The binder covers a mostly helical surface of an amino acid adenylation domain protein from Gammaproteobacteria. This surface combines a patch of aliphatic and aromatic side chains with a polar spot where a loop enters a helix and a positively charged rim.

Target sequence: MSNDKAILPSEIEKNIISIWRTVLNNPKVSIQENFFDAGGNSLLMSKVYREIKNKMESPISIVDLFQYPTVQMLSKRISEIHAGKSSSKK

Starting sequence of the 89-residue minibinder: MKLRLVLEYIEAEDSDVDRLVELFIAFMEEVGPLSEEAREMVRSMASDPDFRELLIGLKDLFRRGDYRLARRIITQYYRGILEEVAAEQ

A model of the two together, with the target as the first chain:
Amino acid sequence: MSNDKAILPSEIEKNIISIWRTVLNNPKVSIQENFFDAGGNSLLMSKVYREIKNKMESPISIVDLFQYPTVQMLSKRISEIHAGKSSSKK
Amino acid sequence: MKLRLVLEYIEAEDSDVDRLVELFIAFMEEVGPLSEEAREMVRSMASDPDFRELLIGLKDLFRRGDYRLARRIITQYYRGILEEVAAEQ
């Protein structure tokens, strides 16, 4: 049986930043940096997309990665999709 | 981006991947020059289902008029292809 733990919003950010740091080979990338300003390109973004699909079963598209080019923005988008509602809680 | 090319892209069938790829190359050539090796690399990406998904997503962007995001995508692929061709040297 695979791990079926629910993914919390903070878990989404942790997973995405780990993928970015690995793909960009840069442990200093922050959740607020734009992927393309941090040294990314479209082909590296394809690797990120594949890793996200493998690890998170997220319903995002590859275009979403270009539309939400920071970890913070993308994590918020994924969290909103999983919740099926607006979230405003801290 | 030239309006004629955008309209041709929107009108192309989703299943006509080769036509979408040639139009995508034409958009990339508006950004800057491509070698024949770079063009062939883009053509070889037609077999990648993630790239095919991107091509169709770009069509939706053109339909909605989100040309800023579309141009960003095309520019980032242009840069990525040039970097990948250079890395294969």

The structures described here are models, and every effect on binding is a computational judgment of the modelled interface, with nothing measured.

At the start, the binder's fourth helix sets Asp50 and Glu53 against target Tyr49, Leu54 against Ile62, and Leu61 against Val63. Its fifth helix gathers Leu69, Ile73, Gln76 and Tyr77 around target Phe66, while binder Met45, Ile81 and Glu84 meet target Leu43. Each candidate is made from, and compared with, the best design so far, called the template.

The first candidate carries L69Q and Y77V in the fifth helix. In the template, Leu69 rests on target Phe66 and Gln67, and Tyr77 on Ser42 and Phe66. Predicted affinity decreases sharply, and the binder cannot be placed reliably on the target. Making one neighbour of Phe66 polar while shrinking another probably leaves that ring poorly covered, though either change could dominate.

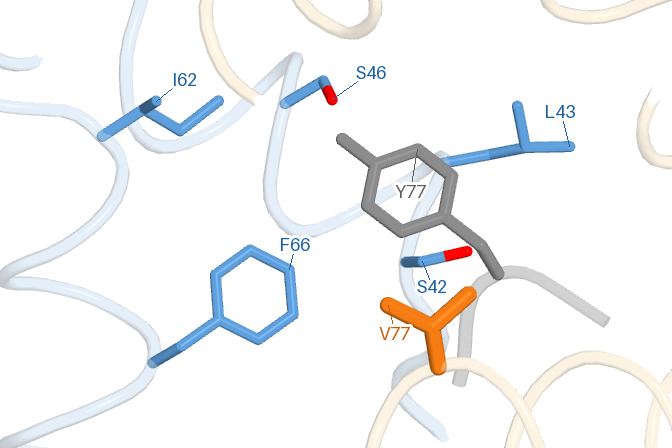
Y77V, with the old side chain in gray, the new one in orange, and target Ser42, Leu43 and Phe66 among the residues in blue. The close-ups each come from a single predicted structure, whose polar contacts are dashed; only those that persist from model to model count as bonds in the text.

Q76R and Y77W alter adjacent binder positions. Gln76 lies against target Phe36 and Phe66 and has a backbone hydrogen bond to Ser42, while Tyr77 touches Ser42 and Phe66. Predicted binding is improved, and both changes enter the template. Arg76 keeps the glutamine's contacts, and Trp77 adds target Leu43 to those of the tyrosine. The larger indole plausibly fills this spot better, although its effect is not separated from the arginine's.

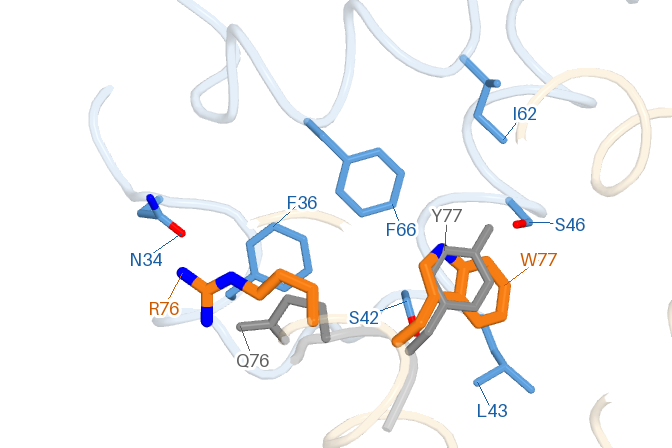
Y77W and Q76R beside target Phe36, Ser42, Leu43 and Phe66.

In the fourth helix, D50N and L54Q replace an aspartate that touches target Tyr49 and forms a salt bridge with Lys53, and a leucine that sits on Ile62 and Phe66. Predicted binding is reduced. Asn50 only grazes the target, while Gln54 keeps Ile62, loses Phe66 and hydrogen-bonds to Ser46. That bond may not repay the cost of putting an amide among hydrophobic side chains.

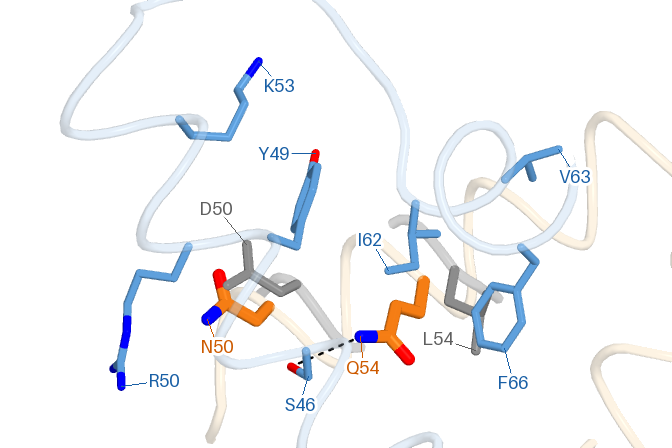
D50N and L54Q with target Ser46, Tyr49, Lys53, Ile62 and Phe66.

The next candidate combines L61M and R76Y. Binder Leu61 contacts target Val63, and Arg76 lies along Phe36 and Phe66 with a backbone hydrogen bond to Ser42. The result is a decrease in predicted affinity. Met61 and Tyr76 keep all of these partners, so the contacts do not explain the loss.

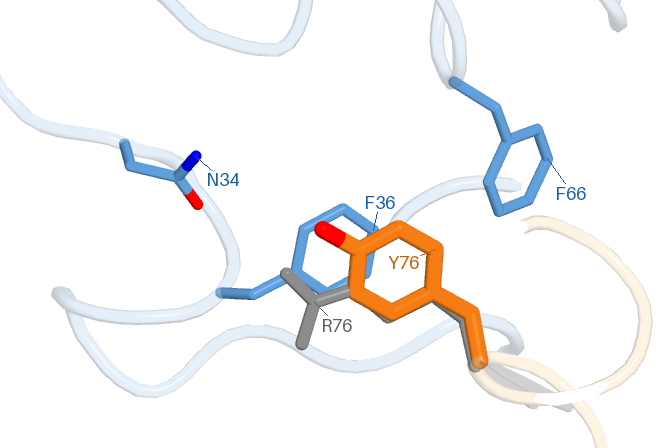
R76Y next to target Asn34, Phe36 and Phe66.

D50M, G80N and E83H come together. Binder Asp50 meets target Tyr49 and Lys53; in the fifth helix, Gly80 skims Asn41, Ser42 and Leu43, and Glu83 hydrogen-bonds to Asn41. Predicted binding is greatly reduced. Met50 lies on target Tyr49 and Arg50, and Asn80 bonds to the backbone of Ser42 and Leu43, but His83 finds no lasting partner. Binder Trp77 trades its Phe66 contact for a backbone bond to Ser42. The added contacts evidently guarantee nothing, and no single change can be blamed.

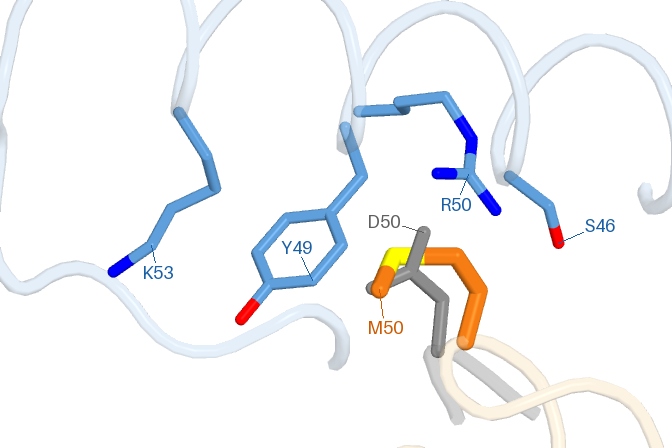
D50M facing target Ser46, Tyr49, Arg50 and Lys53.

D50N and E53S neutralize two binder acids that both touch target Tyr49 and pair with Lys53, with Glu53 also hydrogen-bonding to the tyrosine. Here predicted affinity decreases. Asn50 stays on Tyr49, but the short Ser53 hardly reaches it, and both salt bridges are gone. A looser hold on Tyr49 is one likely cause; how much the charges matter is unclear from this pair.

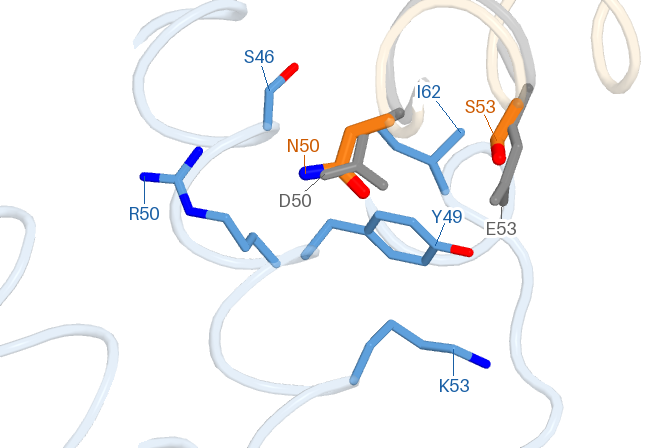
D50N and E53S near target Tyr49, Arg50, Lys53 and Ile62.

L69R and E84V fall at opposite ends of the fifth helix's contact face, where Leu69 touches target Gln67 and Glu84 touches Leu43. A large decrease in predicted affinity follows. Both new residues keep those partners, but binder Glu83 loses its hydrogen bond to target Asn41. A charge near the hydrophobic patch may be costly, though the contacts account poorly for so large an effect.

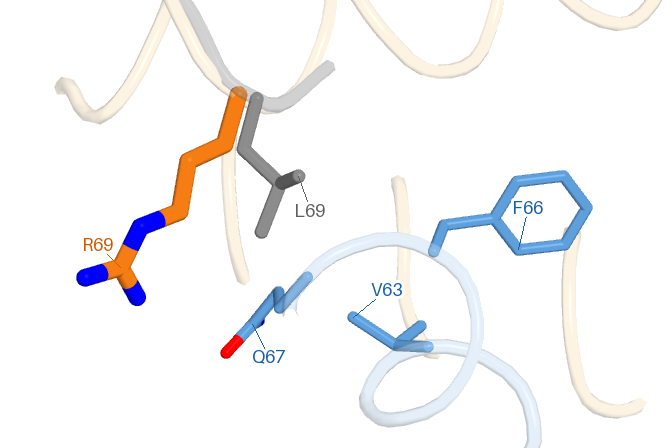
L69R alongside target Val63, Phe66 and Gln67.

Another candidate makes D50P, E53Y and W77E. The two acids engage target Tyr49 and Lys53, and the tryptophan covers Ser42, Leu43 and Phe66. Predicted binding is severely reduced, with no dependable model of the complex. Proline lacks a backbone amide hydrogen and can disturb a helix, while glutamate puts a charge where a broad ring lay. Either could contribute, as could the loss of binder Glu53.

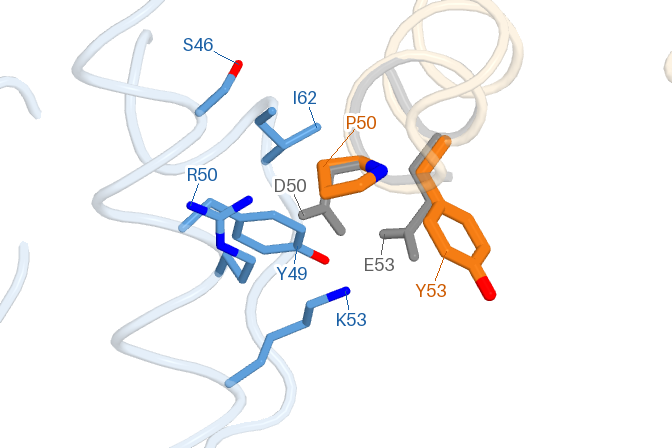
E53Y and D50P, laid onto the template's pose, with target Tyr49, Arg50 and Lys53.

R64L, W77R and E83T replace a fourth-helix arginine with no stable target contact, the tryptophan on target Ser42, Leu43 and Phe66, and the glutamate bonded to Asn41. Predicted affinity decreases steeply, and the binder's position becomes uncertain. Arginine is long but probably a poor substitute for the indole's nonpolar face, although the other two changes cloud that reading.

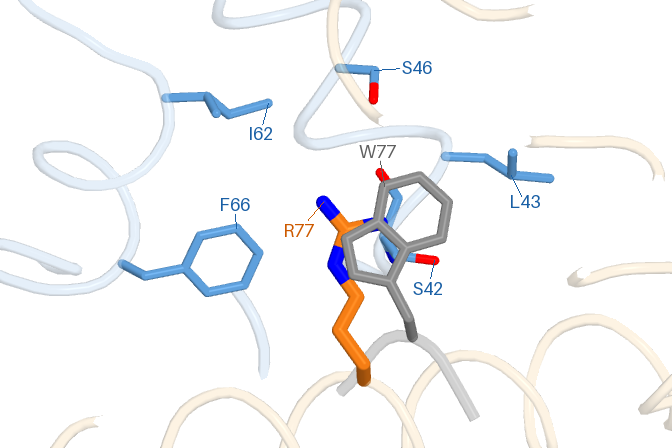
W77R among target Ser42, Leu43, Ser46, Ile62 and Phe66.

With E53W, L69V and I73L, the affected binder residues are Glu53, which bonds to target Tyr49 and Lys53, Leu69 on Gln67, and Ile73 on Val63 and Phe66. Predicted binding is much reduced, and no trustworthy bound arrangement emerges. All three replacements are hydrophobic, which suggests that shape and specific polar bonds matter here beyond hydrophobicity alone.

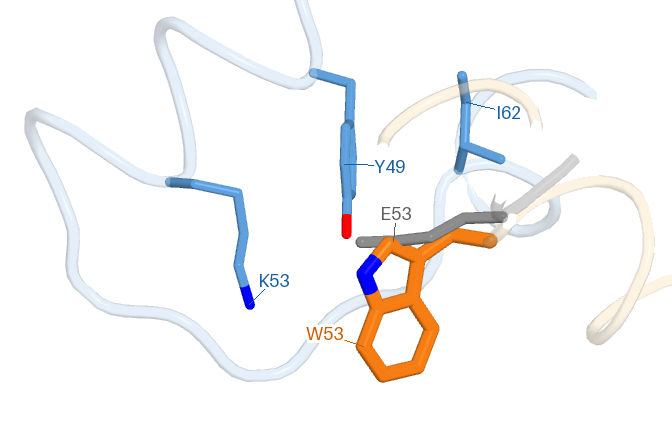
E53W beside target Tyr49, Lys53 and Ile62.

D50V, R79A and G80T are tried together. Binder Asp50 contacts target Tyr49 and Lys53, Arg79 has no regular partner, and Gly80 only brushes Asn41, Ser42 and Leu43. Predicted affinity increases, and all three changes join the template. Val50 gives up the salt bridge and nestles against target Ser46, Tyr49 and Arg50. Thr80 settles onto the residues that glycine brushed, with hydrogen bonds to both the backbone and side chain of Ser42. Binder Trp77 also gains a backbone bond to Ser42 while leaving Phe66. Threonine seems to fill a gap and satisfy polar groups at the start of the target helix, but the gain belongs to the changes as a set.

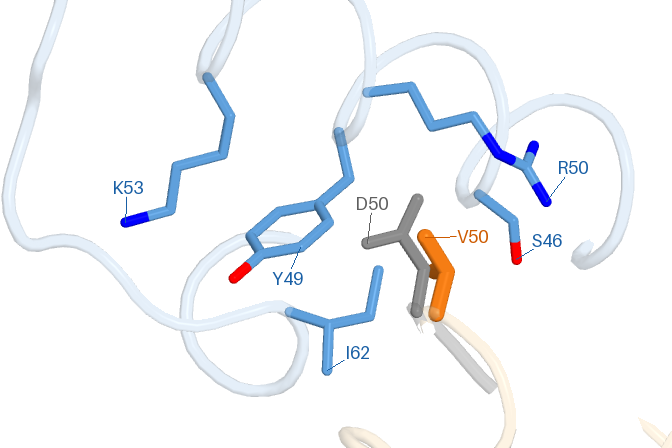
D50V with target Ser46, Tyr49, Arg50 and Lys53.

The following candidate has E53A, L69M and T80Q. In the template, Glu53 hydrogen-bonds to target Tyr49, Leu69 touches Gln67, and Thr80 bonds to Ser42. Predicted binding is strongly reduced. Met69 adds target Phe66, but Ala53 scarcely reaches Tyr49 and Gln80 bonds only to the backbone of Ser42. Binder Arg76 and Trp77 lose their Ser42 bonds too, and Leu54 leaves Phe66. The longer glutamine may displace the fifth helix while alanine loosens the fourth.

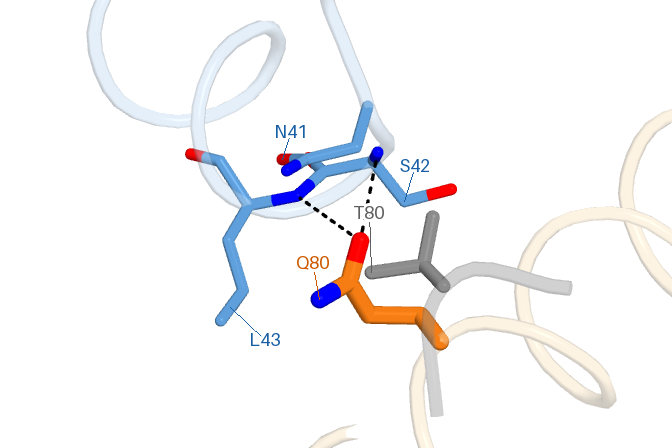
T80Q at target Asn41, Ser42 and Leu43.

D48V and L54F change a binder loop aspartate that forms a salt bridge with target Arg50, and the leucine on Ile62 and Phe66. For this pair, predicted affinity decreases. Val48 makes no persistent contact, and Phe54 touches only Ile62 despite its size. The rigid ring may fit less well than leucine, and the salt bridge is lost with nothing in its place.

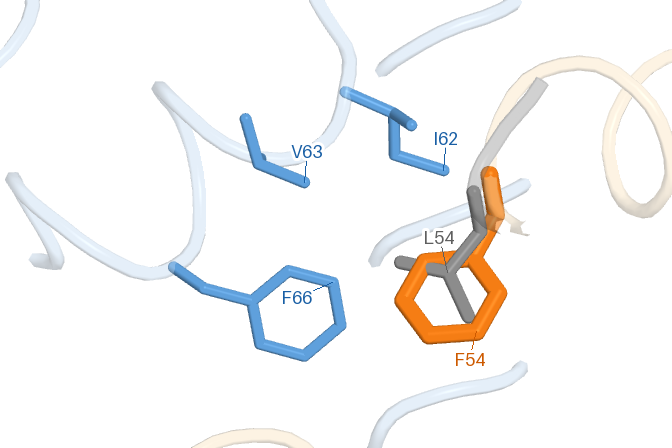
L54F near target Ile62, Val63 and Phe66.

L58E, L61V and T80I involve binder Leu58, which lightly touches target Val63, Leu61, which rests on it, and Thr80, which bonds to Ser42. Predicted binding is reduced. Glu58 and Val61 meet Val63 much as before. Ile80 keeps target Asn41 and Leu43 but has no hydroxyl for Ser42, and binder Trp77 also loses its bond there. These losses, perhaps with the new charge near Val63, appear to outweigh a new hydrogen bond from binder Arg64 to target Gln67 and a contact from Leu69 to Phe66.

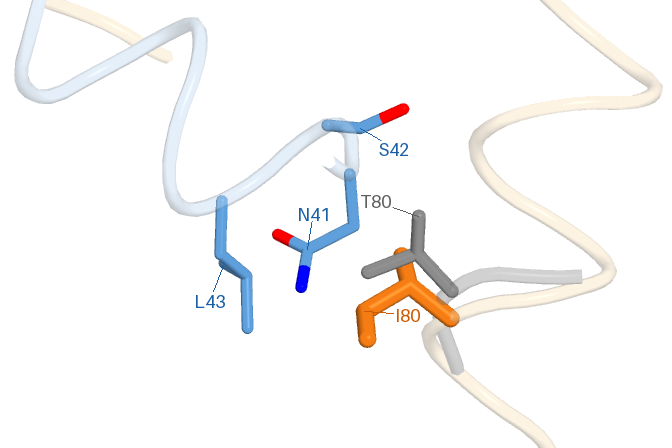
T80I beside target Asn41, Ser42 and Leu43.

W77E and T80N replace two binder residues that each hydrogen-bond to target Ser42 and lie against Leu43. Predicted affinity decreases by a wide margin. Glu77 bonds to Ser42 and Asn80 touches it, but neither holds Leu43. Binder Glu84 also leaves Leu43 and Arg76 loses its Ser42 bond, while Val50 and Leu69 pick up target Ile62 and Phe66, respectively. Uncovering Leu43 is a likely part of the cost.

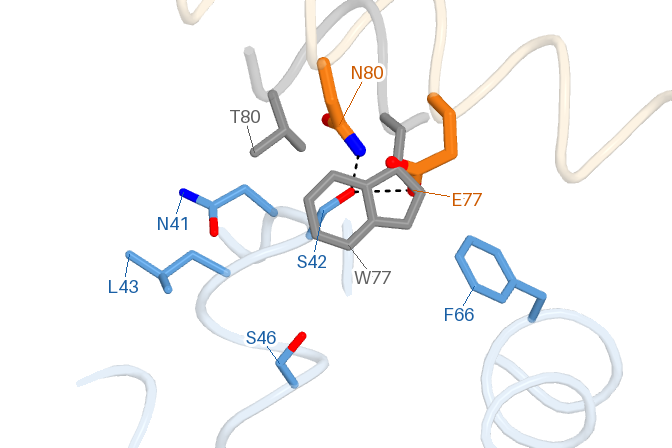
T80N and W77E with target Asn41, Ser42, Leu43 and Phe66.

E53A and W77S shorten the glutamate bonded to target Tyr49 and the tryptophan on Ser42 and Leu43. The reduction in predicted binding is large. Ala53 and Ser77 make only glancing contact, and binder Arg76 and Thr80 each lose a hydrogen bond to Ser42. The tryptophan's bulk may help seat its neighbours, though the missing Tyr49 bond could matter as well.

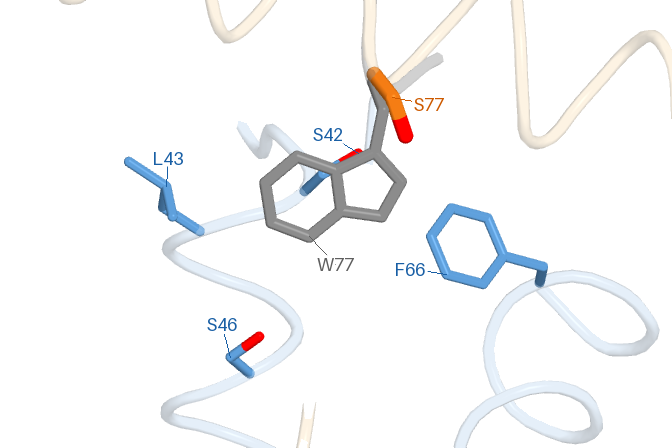
W77S facing target Ser42, Leu43, Ser46 and Phe66.

In the candidate with D48Y and L69M, the outgoing aspartate pairs with target Arg50 and the outgoing leucine touches Gln67. Predicted affinity decreases. Tyr48 finds no stable partner, Met69 stays on Gln67, and binder Trp77 regains target Phe66. The unreplaced loop contact may be responsible, but a cost from the methionine cannot be excluded.

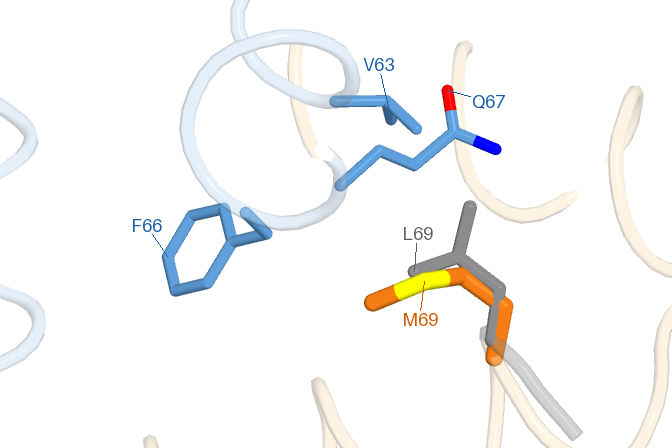
L69M next to target Val63, Phe66 and Gln67.

D48M, V50A and L61I alter the aspartate paired with target Arg50, the valine on Ser46, Tyr49 and Arg50, and the leucine on Val63. Predicted binding is essentially unchanged, so the template is kept. Met48 reaches target Leu43, Ala50 makes only faint contacts, Ile61 holds Val63, and binder Trp77 again touches Phe66. New nonpolar contacts may offset what is lost, or each change may matter little.

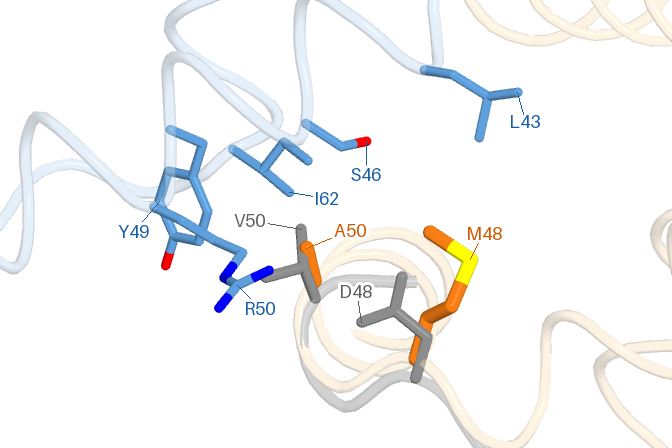
V50A and D48M among target Leu43, Ser46, Tyr49 and Arg50.

L61I is also paired with R72V. Binder Leu61 sits on target Val63, and Arg72, in the fifth helix, skirts Phe66 and Gln67. Predicted affinity stays about the same, and neither change is carried forward. Ile61 keeps Val63 and Val72 remains marginal, while binder Val50 gains target Ile62 and Leu69 gains Phe66. Isoleucine appears to be an acceptable substitute at position 61.

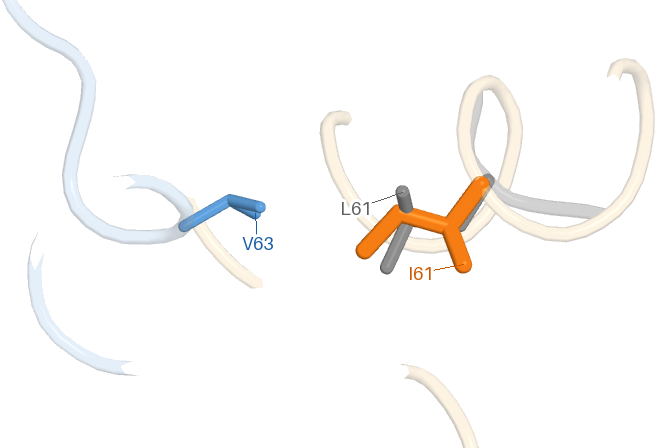
L61I against target Val63.

The best design overall carries D50V, Q76R, Y77W, R79A and G80T. Its predicted binding is greatly improved over the start, and its interface is modelled with confidence.

Final sequence: MKLRLVLEYIEAEDSDVDRLVELFIAFMEEVGPLSEEAREMVRSMASDPVFRELLIGLKDLFRRGDYRLARRIITRWYATILEEVAAEQ

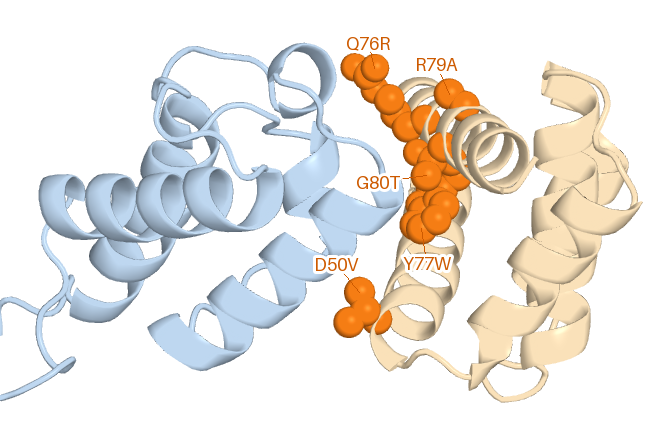
The whole final complex, with the target in pale blue, the binder in pale orange, and side chains that differ from the start as orange spheres.

The predictions favor a binder that fits closely around target Ser42 and Leu43, with a large aromatic residue at binder position 77, preferably tryptophan, and a compact hydrogen-bonding threonine at 80. Arg76 supports them by covering target Phe36 and Phe66. On the fourth helix, the preferred combination is Glu53, long enough to hydrogen-bond to target Tyr49, and a small nonpolar residue at 50; a salt bridge to target Lys53 appears dispensable. The target patch of Ile62, Val63 and Phe66, with neighbouring Gln67, is best matched by aliphatic binder residues: Leu54, leucine or isoleucine at 61, Leu69 and Ile73. Binder position 48 seems to benefit from keeping some contact, whether with target Arg50 or Leu43.

The predictions disfavor small or charged residues at binder position 77, amides or isoleucine at 80, replacements for Glu53 or Leu69, and polar side chains facing the hydrophobic patch. Because every candidate carries several changes, these preferences are inferred from recurring patterns, and none is established for a single position alone.